A Helical Minibinder Against an EAL Domain

The site on this EAL domain-containing protein from Pseudomonadota posed a problem of mixed surfaces. A helix bearing both nonpolar and polar side chains lay beside a loop of glycines, serines and exposed hydrophobic groups. A binder had to fit both shapes while paying for any polar group it took out of water.

Target sequence: MPPIRFIPAAERYGLMPLIDRWVVSHAFSVLAQRQAAADSDPIATCAINLSGPTFGDQAFLGFLREQFARFNIPPQQVCFEITETSAIANLGSAMHFIGELKSLGCRFSLDDFGAGMSSFGYLKHLPVDYLKIDGSFVKDMLEDPIDRAMVESINQIGHVMGKLTIAEFVETPEIMQALAEVGVDYAQGYAIARPLPFGHEVRFSAYGEPVPAVFL

Starting minibinder, 69 residues: PSDEAEMLERAIKILERALEVFRRAAKGEDDSDGDDERGRRKRRFLRKFIAMLEAALEMLKEELREEEE

Predicted complex (target, then binder):
Amino acid sequence: MPPIRFIPAAERYGLMPLIDRWVVSHAFSVLAQRQAAADSDPIATCAINLSGPTFGDQAFLGFLREQFARFNIPPQQVCFEITETSAIANLGSAMHFIGELKSLGCRFSLDDFGAGMSSFGYLKHLPVDYLKIDGSFVKDMLEDPIDRAMVESINQIGHVMGKLTIAEFVETPEIMQALAEVGVDYAQGYAIARPLPFGHEVRFSAYGEPVPAVFL
Amino acid sequence: PSDEAEMLERAIKILERALEVFRRAAKGEDDSDGDDERGRRKRRFLRKFIAMLEAALEMLKEELREEEE
Repeated sequence: MPPIRFIPAAERYGLMPLIDRWVVSHAFSVLAQRQAAADSDPIATCAINLSGPTFGDQAFLGFLREQFARFNIPPQQVCFEITETSAIANLGSAMHFIGELKSLGCRFSLDDFGAGMSSFGYLKHLPVDYLKIDGSFVKDMLEDPIDRAMVESINQIGHVMGKLTIAEFVETPEIMQALAEVGVDYAQGYAIARPLPFGHEVRFSAYGEPVPAVFL
Repeated sequence: PSDEAEMLERAIKILERALEVFRRAAKGEDDSDGDDERGRRKRRFLRKFIAMLEAALEMLKEELREEEE
């Protein structure tokens, strides 16, 4: 029986929190190796996606505290990514989960913002640090005025709600320049960082700088 | 303070311009060459995003009125 058949079954039967644990352990192992290698780039941040069921898993918080201690990872090097849909579906659990990990020094990004139909009200109270602008809008923003307007809209909504913004799939210097003109705070993509294995390093620019200074 | 009012004014202006773009695009969708499932999903998202932006603009404009009092 091919291994590929086990992965879809695991997803159907709600085993994603176990996959989230594996990703965290692998990513923290990689971060620990980089600390030992005397990497001179202190702004490196590891982005880790978390699934919705993990917010209600109290054991996962204990697991994370153990992993930070085991690998001696500064929590400031870790940015967890959660989707708007997942946060809204489990809002009370998400607010508690985010609050606990932010008190340790972790950061949070809200992913897929603008794809849902939620009101802005929850965003004022959800303690995420960043809103991610979906790559499907970013990649065509130079040629498609609708995509440009989407990027601009999400950026402004984020800023009035006290969030910083991150653009995904920034593939060219021309897109980077357009994002800077819009006022997007951070960028991710091939033009900034090469694709890496599971638990890969993601770099953000120095906090508080205008977007043109944001390179990973 | 005045920094918040200035930020709200800028955001409202940008969102109103974006909304004009979205409304024109939503009207043109019936004649679009993009009739595949991806294009149809993007147009449905656009119409829903317009409704969300209209509600958000009303909220931001009310916040701006409160800041200017």

All structures and binding outcomes here were computed, and none was measured. Each variant was made from the best design so far, called the reference, and compared with it. Swaps always name binder residues, and the partners they touched belong to the target. Of the positions discussed, those up to 28 lay in the binder's first helix and those from 42 onward in its second.

1. The first variant combined K48N and A56V. K48 had rested against M117 of the target loop, and A56 against F120. The predicted change in binding was a large increase, and this became the reference. N48 had no stable partner, while V56 kept F120. Valine may have covered the ring better, or removing lysine may have spared a charge from partial burial.

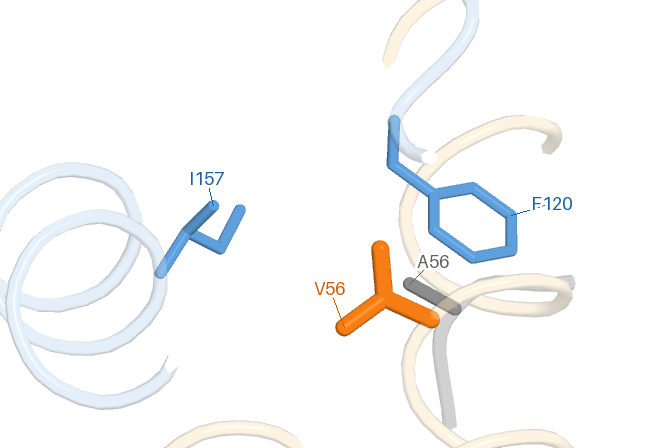
A56V beside target F120 and I157, with the old side chain gray, the new one orange and target residues blue. Here and below, any dashes link polar atoms that lie close in one sampled model; the description keeps to bonds found in a majority of the models.

2. R24S and G28R altered positions without lasting target contacts, while M52I replaced a methionine lying against F120. Modelled affinity for the target worsened sharply. I52 touched M117 and F120, and binder V56 gained I157, so the contacts did not explain the loss.

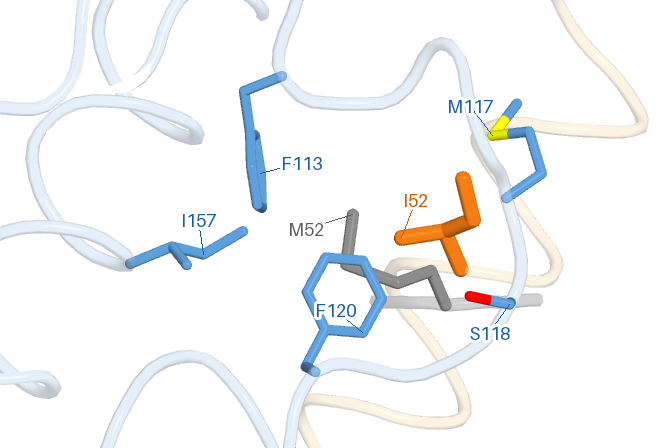
M52I among target F113, M117, S118, F120 and I157.

3. L15W, V21R, M52L and A55G came together. L15 had touched S153 and Q156, V21 had covered I146 and A149, and M52 had met F120; A55 had no regular partner. The swaps were predicted to weaken binding greatly. No reliable binding arrangement emerged, perhaps because tryptophan crowded the target helix or arginine brought charge onto a nonpolar patch.

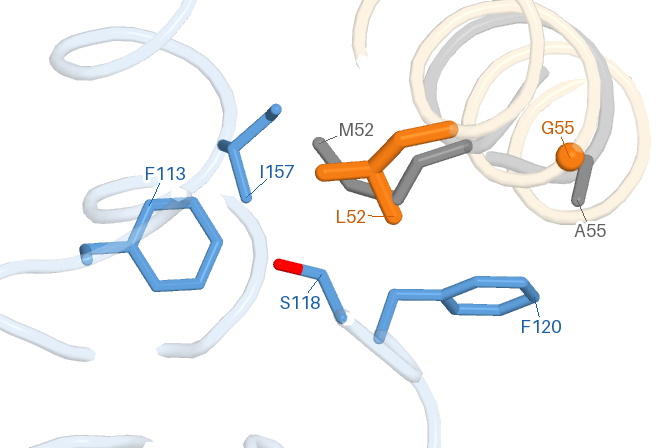
M52L and A55G, laid onto the reference pose, near target F113, S118, F120 and I157.

4. This variant carried A18V, F22I, F49A and L60A. A18 had grazed A149 and S153, F22 and F49 had flanked M150, and L60 had met V160. Computed binding showed a large decrease. The binder could not be placed with confidence, plausibly because so much hydrophobic surface had gone.

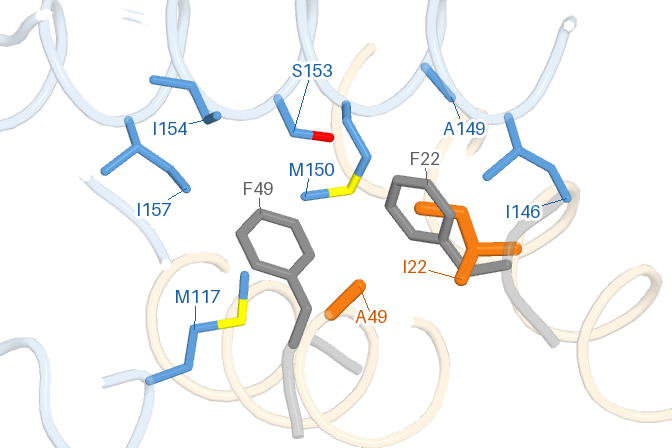
F22I and F49A near target I146, A149, M150, S153 and I154.

5. F22Y, A55L and M59Y changed the ring over I146, A149 and M150, an unengaged alanine, and a methionine touching M161. Predicted affinity fell steeply. Yet Y22 hydrogen-bonded to S153 and the backbone of A149 and M150, L55 reached F120, and Y59 hydrogen-bonded to K124. The new bonds may not have repaid the cost of stripping water from the Y22 hydroxyl.

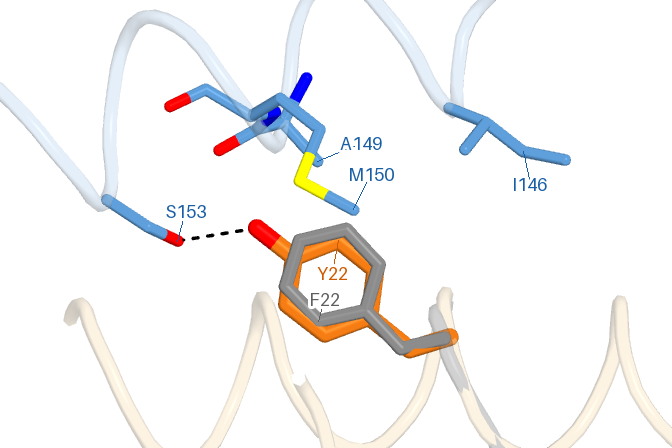
F22Y beside target I146, A149, M150 and S153.

6. F22Y was next paired with F45Y, adding hydroxyls to two rings that touched M150; F45 also met G114 and F137. The pair greatly weakened modelled binding. Y22 made the same hydrogen bonds and Y45 kept its partners, but binder V21 lost A149 and binder R38 approached the like-charged K139. Buried hydroxyls were again a likely cost, possibly compounded by repulsion.

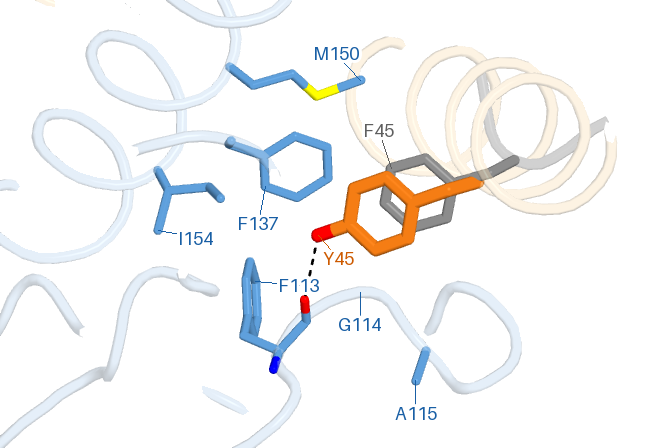
F45Y near target F113, G114, F137 and M150.

7. A11H, F45L, L53S and M59Y were combined. A11 had brushed Q156 and V160, and L53 had brushed S153 and I157; F45 had covered G114, F137 and M150, and M59 had met M161. There was essentially no predicted change in binding, and the reference stayed. H11 hydrogen-bonded to Q156 and touched V160, and Y59 spread across F120, V160 and M161, whereas L45 kept only F137 and S53 had no firm contact. Gains and losses may have cancelled.

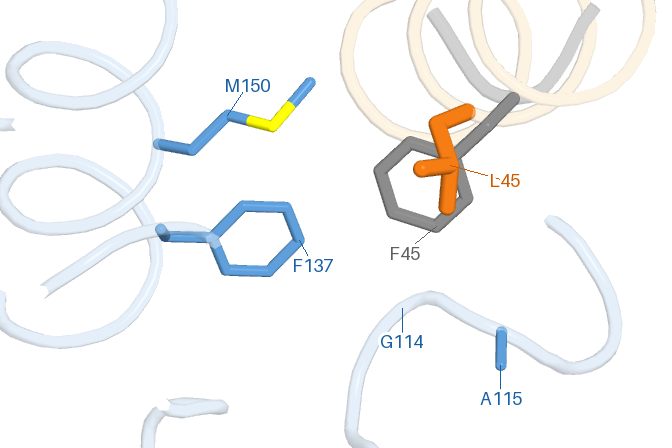
F45L beside target G114, A115, F137 and M150.

8. L15P, A25L, F45G and M52L replaced side chains whose partners included Q156, I146, F137 and F120, respectively. Computed affinity worsened greatly, and no dependable complex was found. Proline probably disturbed the first helix, while glycine left position 45 with no side chain to bury.

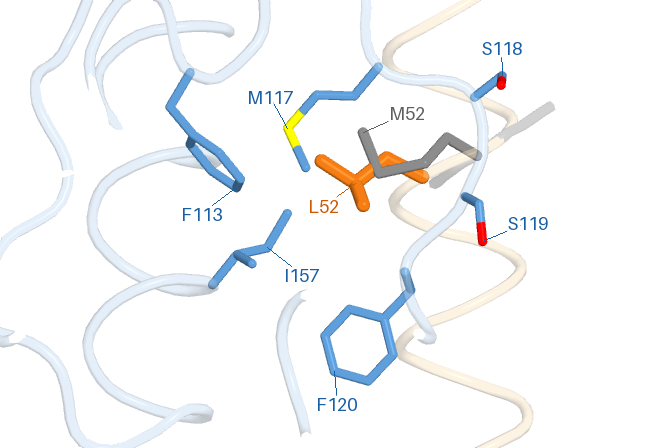
M52L among target F113, M117, S118, S119, F120 and I157.

9. L15N, F22V and F49Y altered three residues that together lined the target helix from I146 to Q156. They were expected to weaken binding severely. The binder's placement was uncertain, possibly because two nonpolar contacts had acquired polar groups while the third had shrunk.

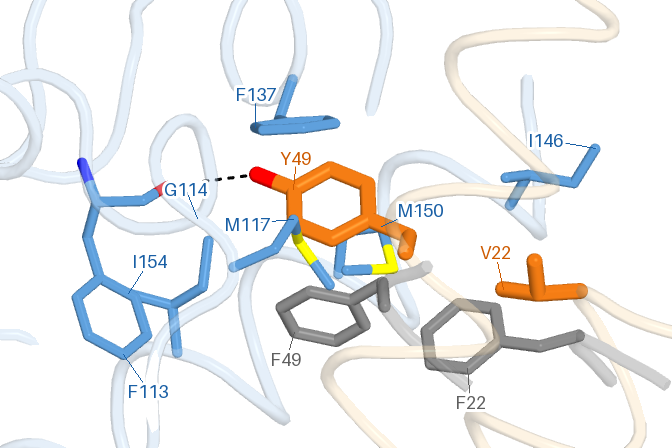
F49Y and F22V near target F113, F137, I146, M150 and I154.

10. F22W enlarged the ring over I146, A149 and M150, and L46D replaced a leucine just within reach of M150. The prediction was a large decrease in binding. No convincing arrangement resulted; the indole may have been too bulky, or the carboxylate too costly beside methionine.

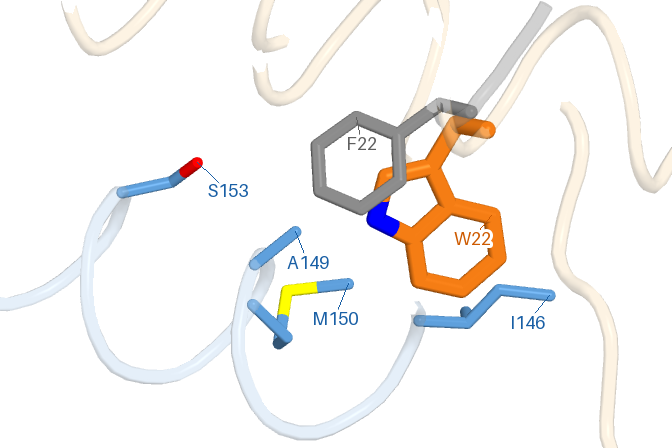
F22W beside target I146, A149, M150 and S153.

11. A11Y and K42M replaced the alanine skimming Q156 and V160 and a lysine that formed a salt bridge with D147. Modelled affinity dropped sharply, leaving the complex poorly defined. Methionine could not preserve the ion pair, and a rigid tyrosine may have fitted badly.

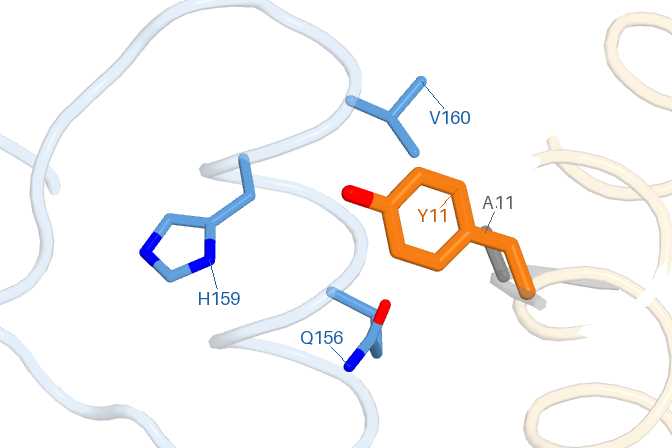
A11Y beside target Q156, H159 and V160.

12. L15F, F22A, F45L and E63M came together. L15 had touched S153 and Q156, both phenylalanines had met M150, and E63 had only grazed K124. The set greatly weakened predicted binding. With no trustworthy pose to inspect, loss of the F22 ring was a plausible but unisolated cause.

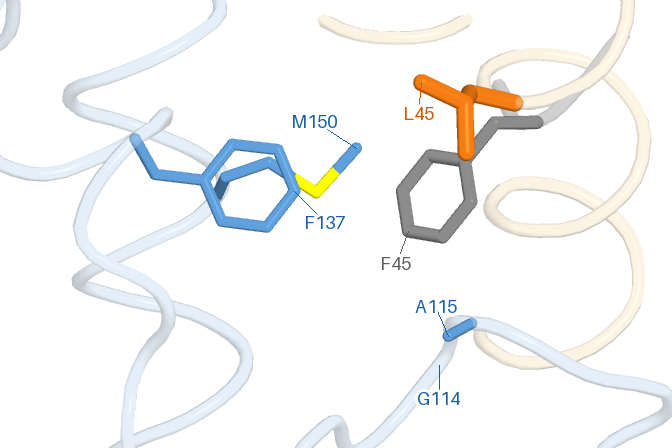
F45L, laid onto the reference pose, near target G114, A115, F137 and M150.

13. I14M and A25V changed residues resting on Q156 and I146, respectively. The computed change in binding was a large decrease. M14 added E152 and V25 kept I146, while binder V56 gained I157 and binder V21 lost A149. Extra bulk at 25 may have unseated the first helix, although these small shifts hardly explained so large a loss.

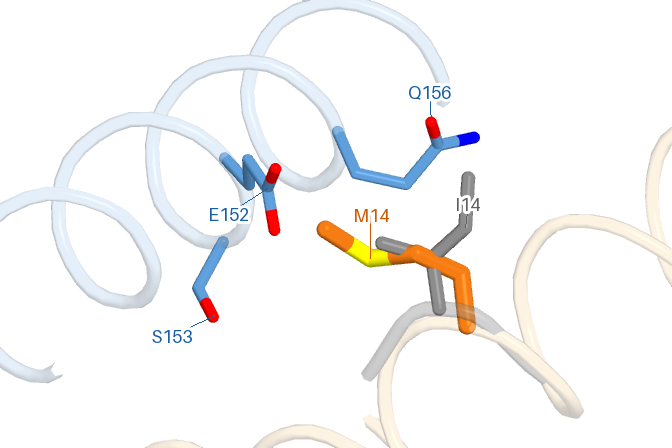
I14M beside target E152, S153 and Q156.

14. A25V, F45L and M52F changed the contacts with I146, the F137 patch and F120, respectively. Expected affinity worsened markedly. F52 spread over F113, M117 through F120, and I157, but L45 lost steady contact and binder V21 again left A149. The larger side chains at 25 and 52 may have displaced packing elsewhere.

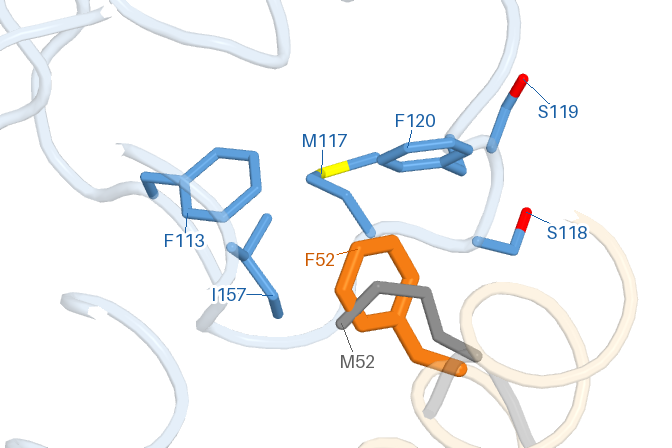
M52F among target F113, M117, S118, S119, F120 and I157.

15. This variant joined A11R, A18G, F45L and F49M. Both alanines had lightly touched the target helix; F45 had covered G114, F137 and M150, and F49 had covered M150, S153 and I154. The swaps strengthened predicted binding, and all four entered the reference. R11 lay along H159 and V160, G18 remained marginal, L45 kept its predecessor's partners, and M49 retained only M150. Binder L53 settled onto S153 and I157, while binder F22 exchanged I146 for S153. Slimmer central side chains may have let the helices seat more closely.

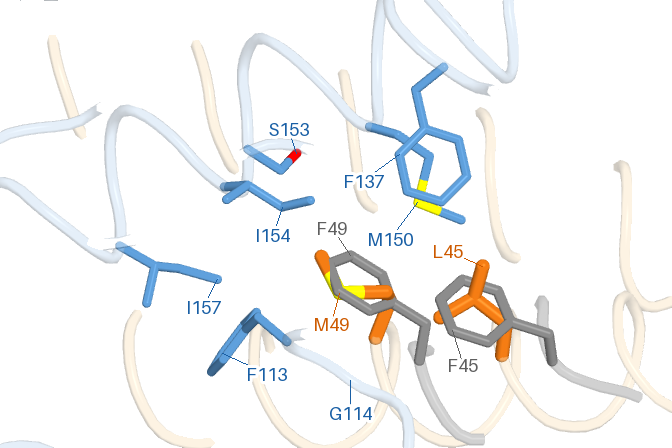
F49M and F45L near target G114, F137, M150, S153 and I154.

16. G28R and E68L altered positions with no stable target partner, while M52I replaced a methionine now touching S119, F120 and I157. Modelled binding showed an increase, and this became the reference. I52 added F113 and S118, and binder N48 reached S118. G28R and M52I had also appeared in variant 2, so the different outcome could have reflected the repacked interface, retention of binder R24, or E68L.

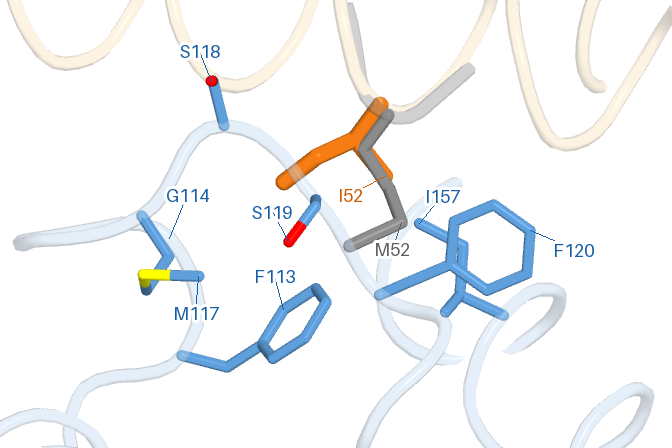
M52I among target F113, S118, S119, F120 and I157.

17. F22L, A25D, K42G and V56F were combined. F22 had touched A149, M150 and S153, A25 had met I146, and V56 had met F120; K42 no longer had a steady partner. Predicted affinity fell steeply, and the binder found no well-defined position. Likely burdens included the lost ring, a charge against I146 and crowding at F120.

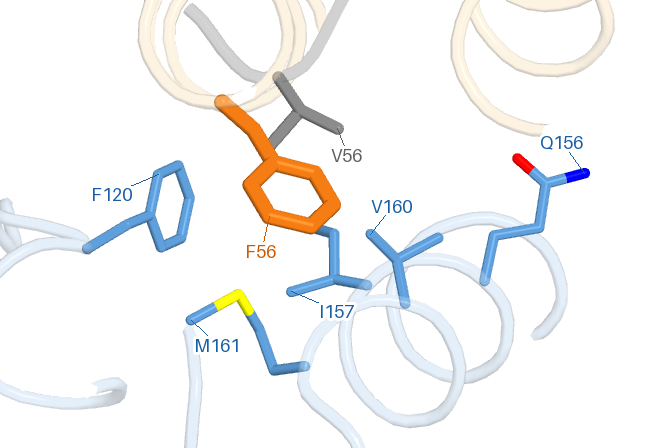
V56F near target F120, Q156, I157, V160 and M161.

18. R11E reversed the charge of the residue lying on H159 and V160, and L46F enlarged a leucine that grazed I146 and M150. The pair weakened computed binding. E11 touched and hydrogen-bonded to Q156 instead, F46 pressed against I146 and M150, and binder L15 lost S153. The new contacts apparently did not compensate for those surrendered.

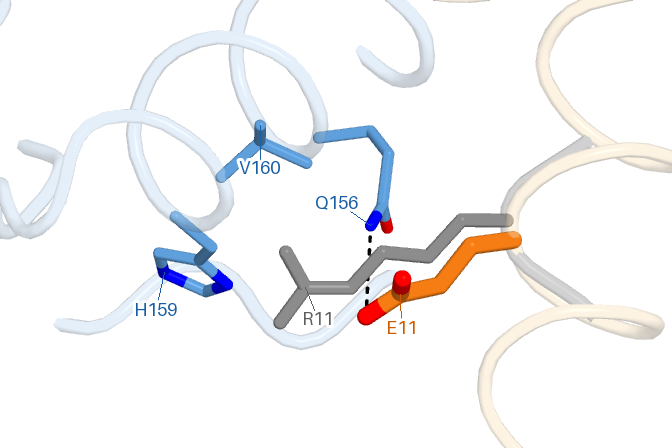
R11E beside target Q156, H159 and V160.

The best design overall was variant 16, which carried A11R, A18G, G28R, F45L, K48N, F49M, M52I, A56V and E68L. Its interface was modelled with confidence, and it was predicted to bind far better than the starting design.

Final sequence: PSDEAEMLERRIKILERGLEVFRRAAKREDDSDGDDERGRRKRRLLRNMIAILEAVLEMLKEELREELE

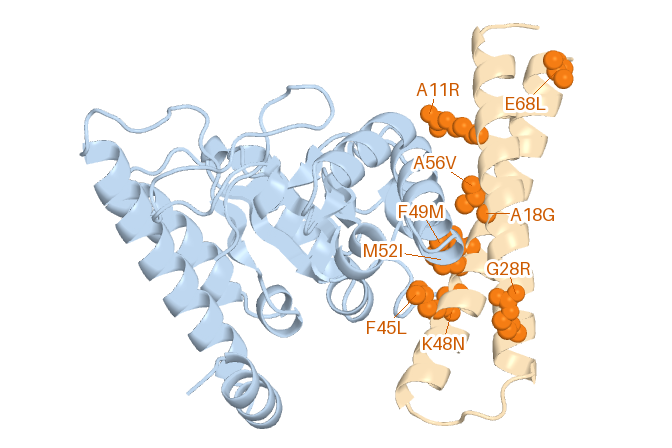
The whole final complex, with the target pale blue, the binder pale orange and side chains that differ from the start as orange spheres.

Along the target helix, the predictions favored a nonpolar ridge of binder I14, L15, V21, F22 and A25, extended by R11 over target H159 and V160. Every variant that replaced L15 or F22, or enlarged A25, fared far worse, although none of those swaps was tested alone.

On the binder's second helix, they favored medium-sized hydrophobic side chains: L45 and M49 at target M150, I52 between the loop and I157, L53 on S153 and I157, and L60 on V160. Binder A55, V56 and M59 surrounded target F120, and the short, neutral N48 hydrogen-bonded to the backbone of target G114 and M117 in the final model.

The predictions disfavored combinations that put hydroxyls or charges against the nonpolar patch around target I146 and M150, placed proline in a contact helix, or stripped away large hydrophobic side chains. Every variant that introduced an aromatic ring failed to improve on its reference, even when it made additional contacts, which suggested that this site rewarded an even fit across both helices more than local bulk.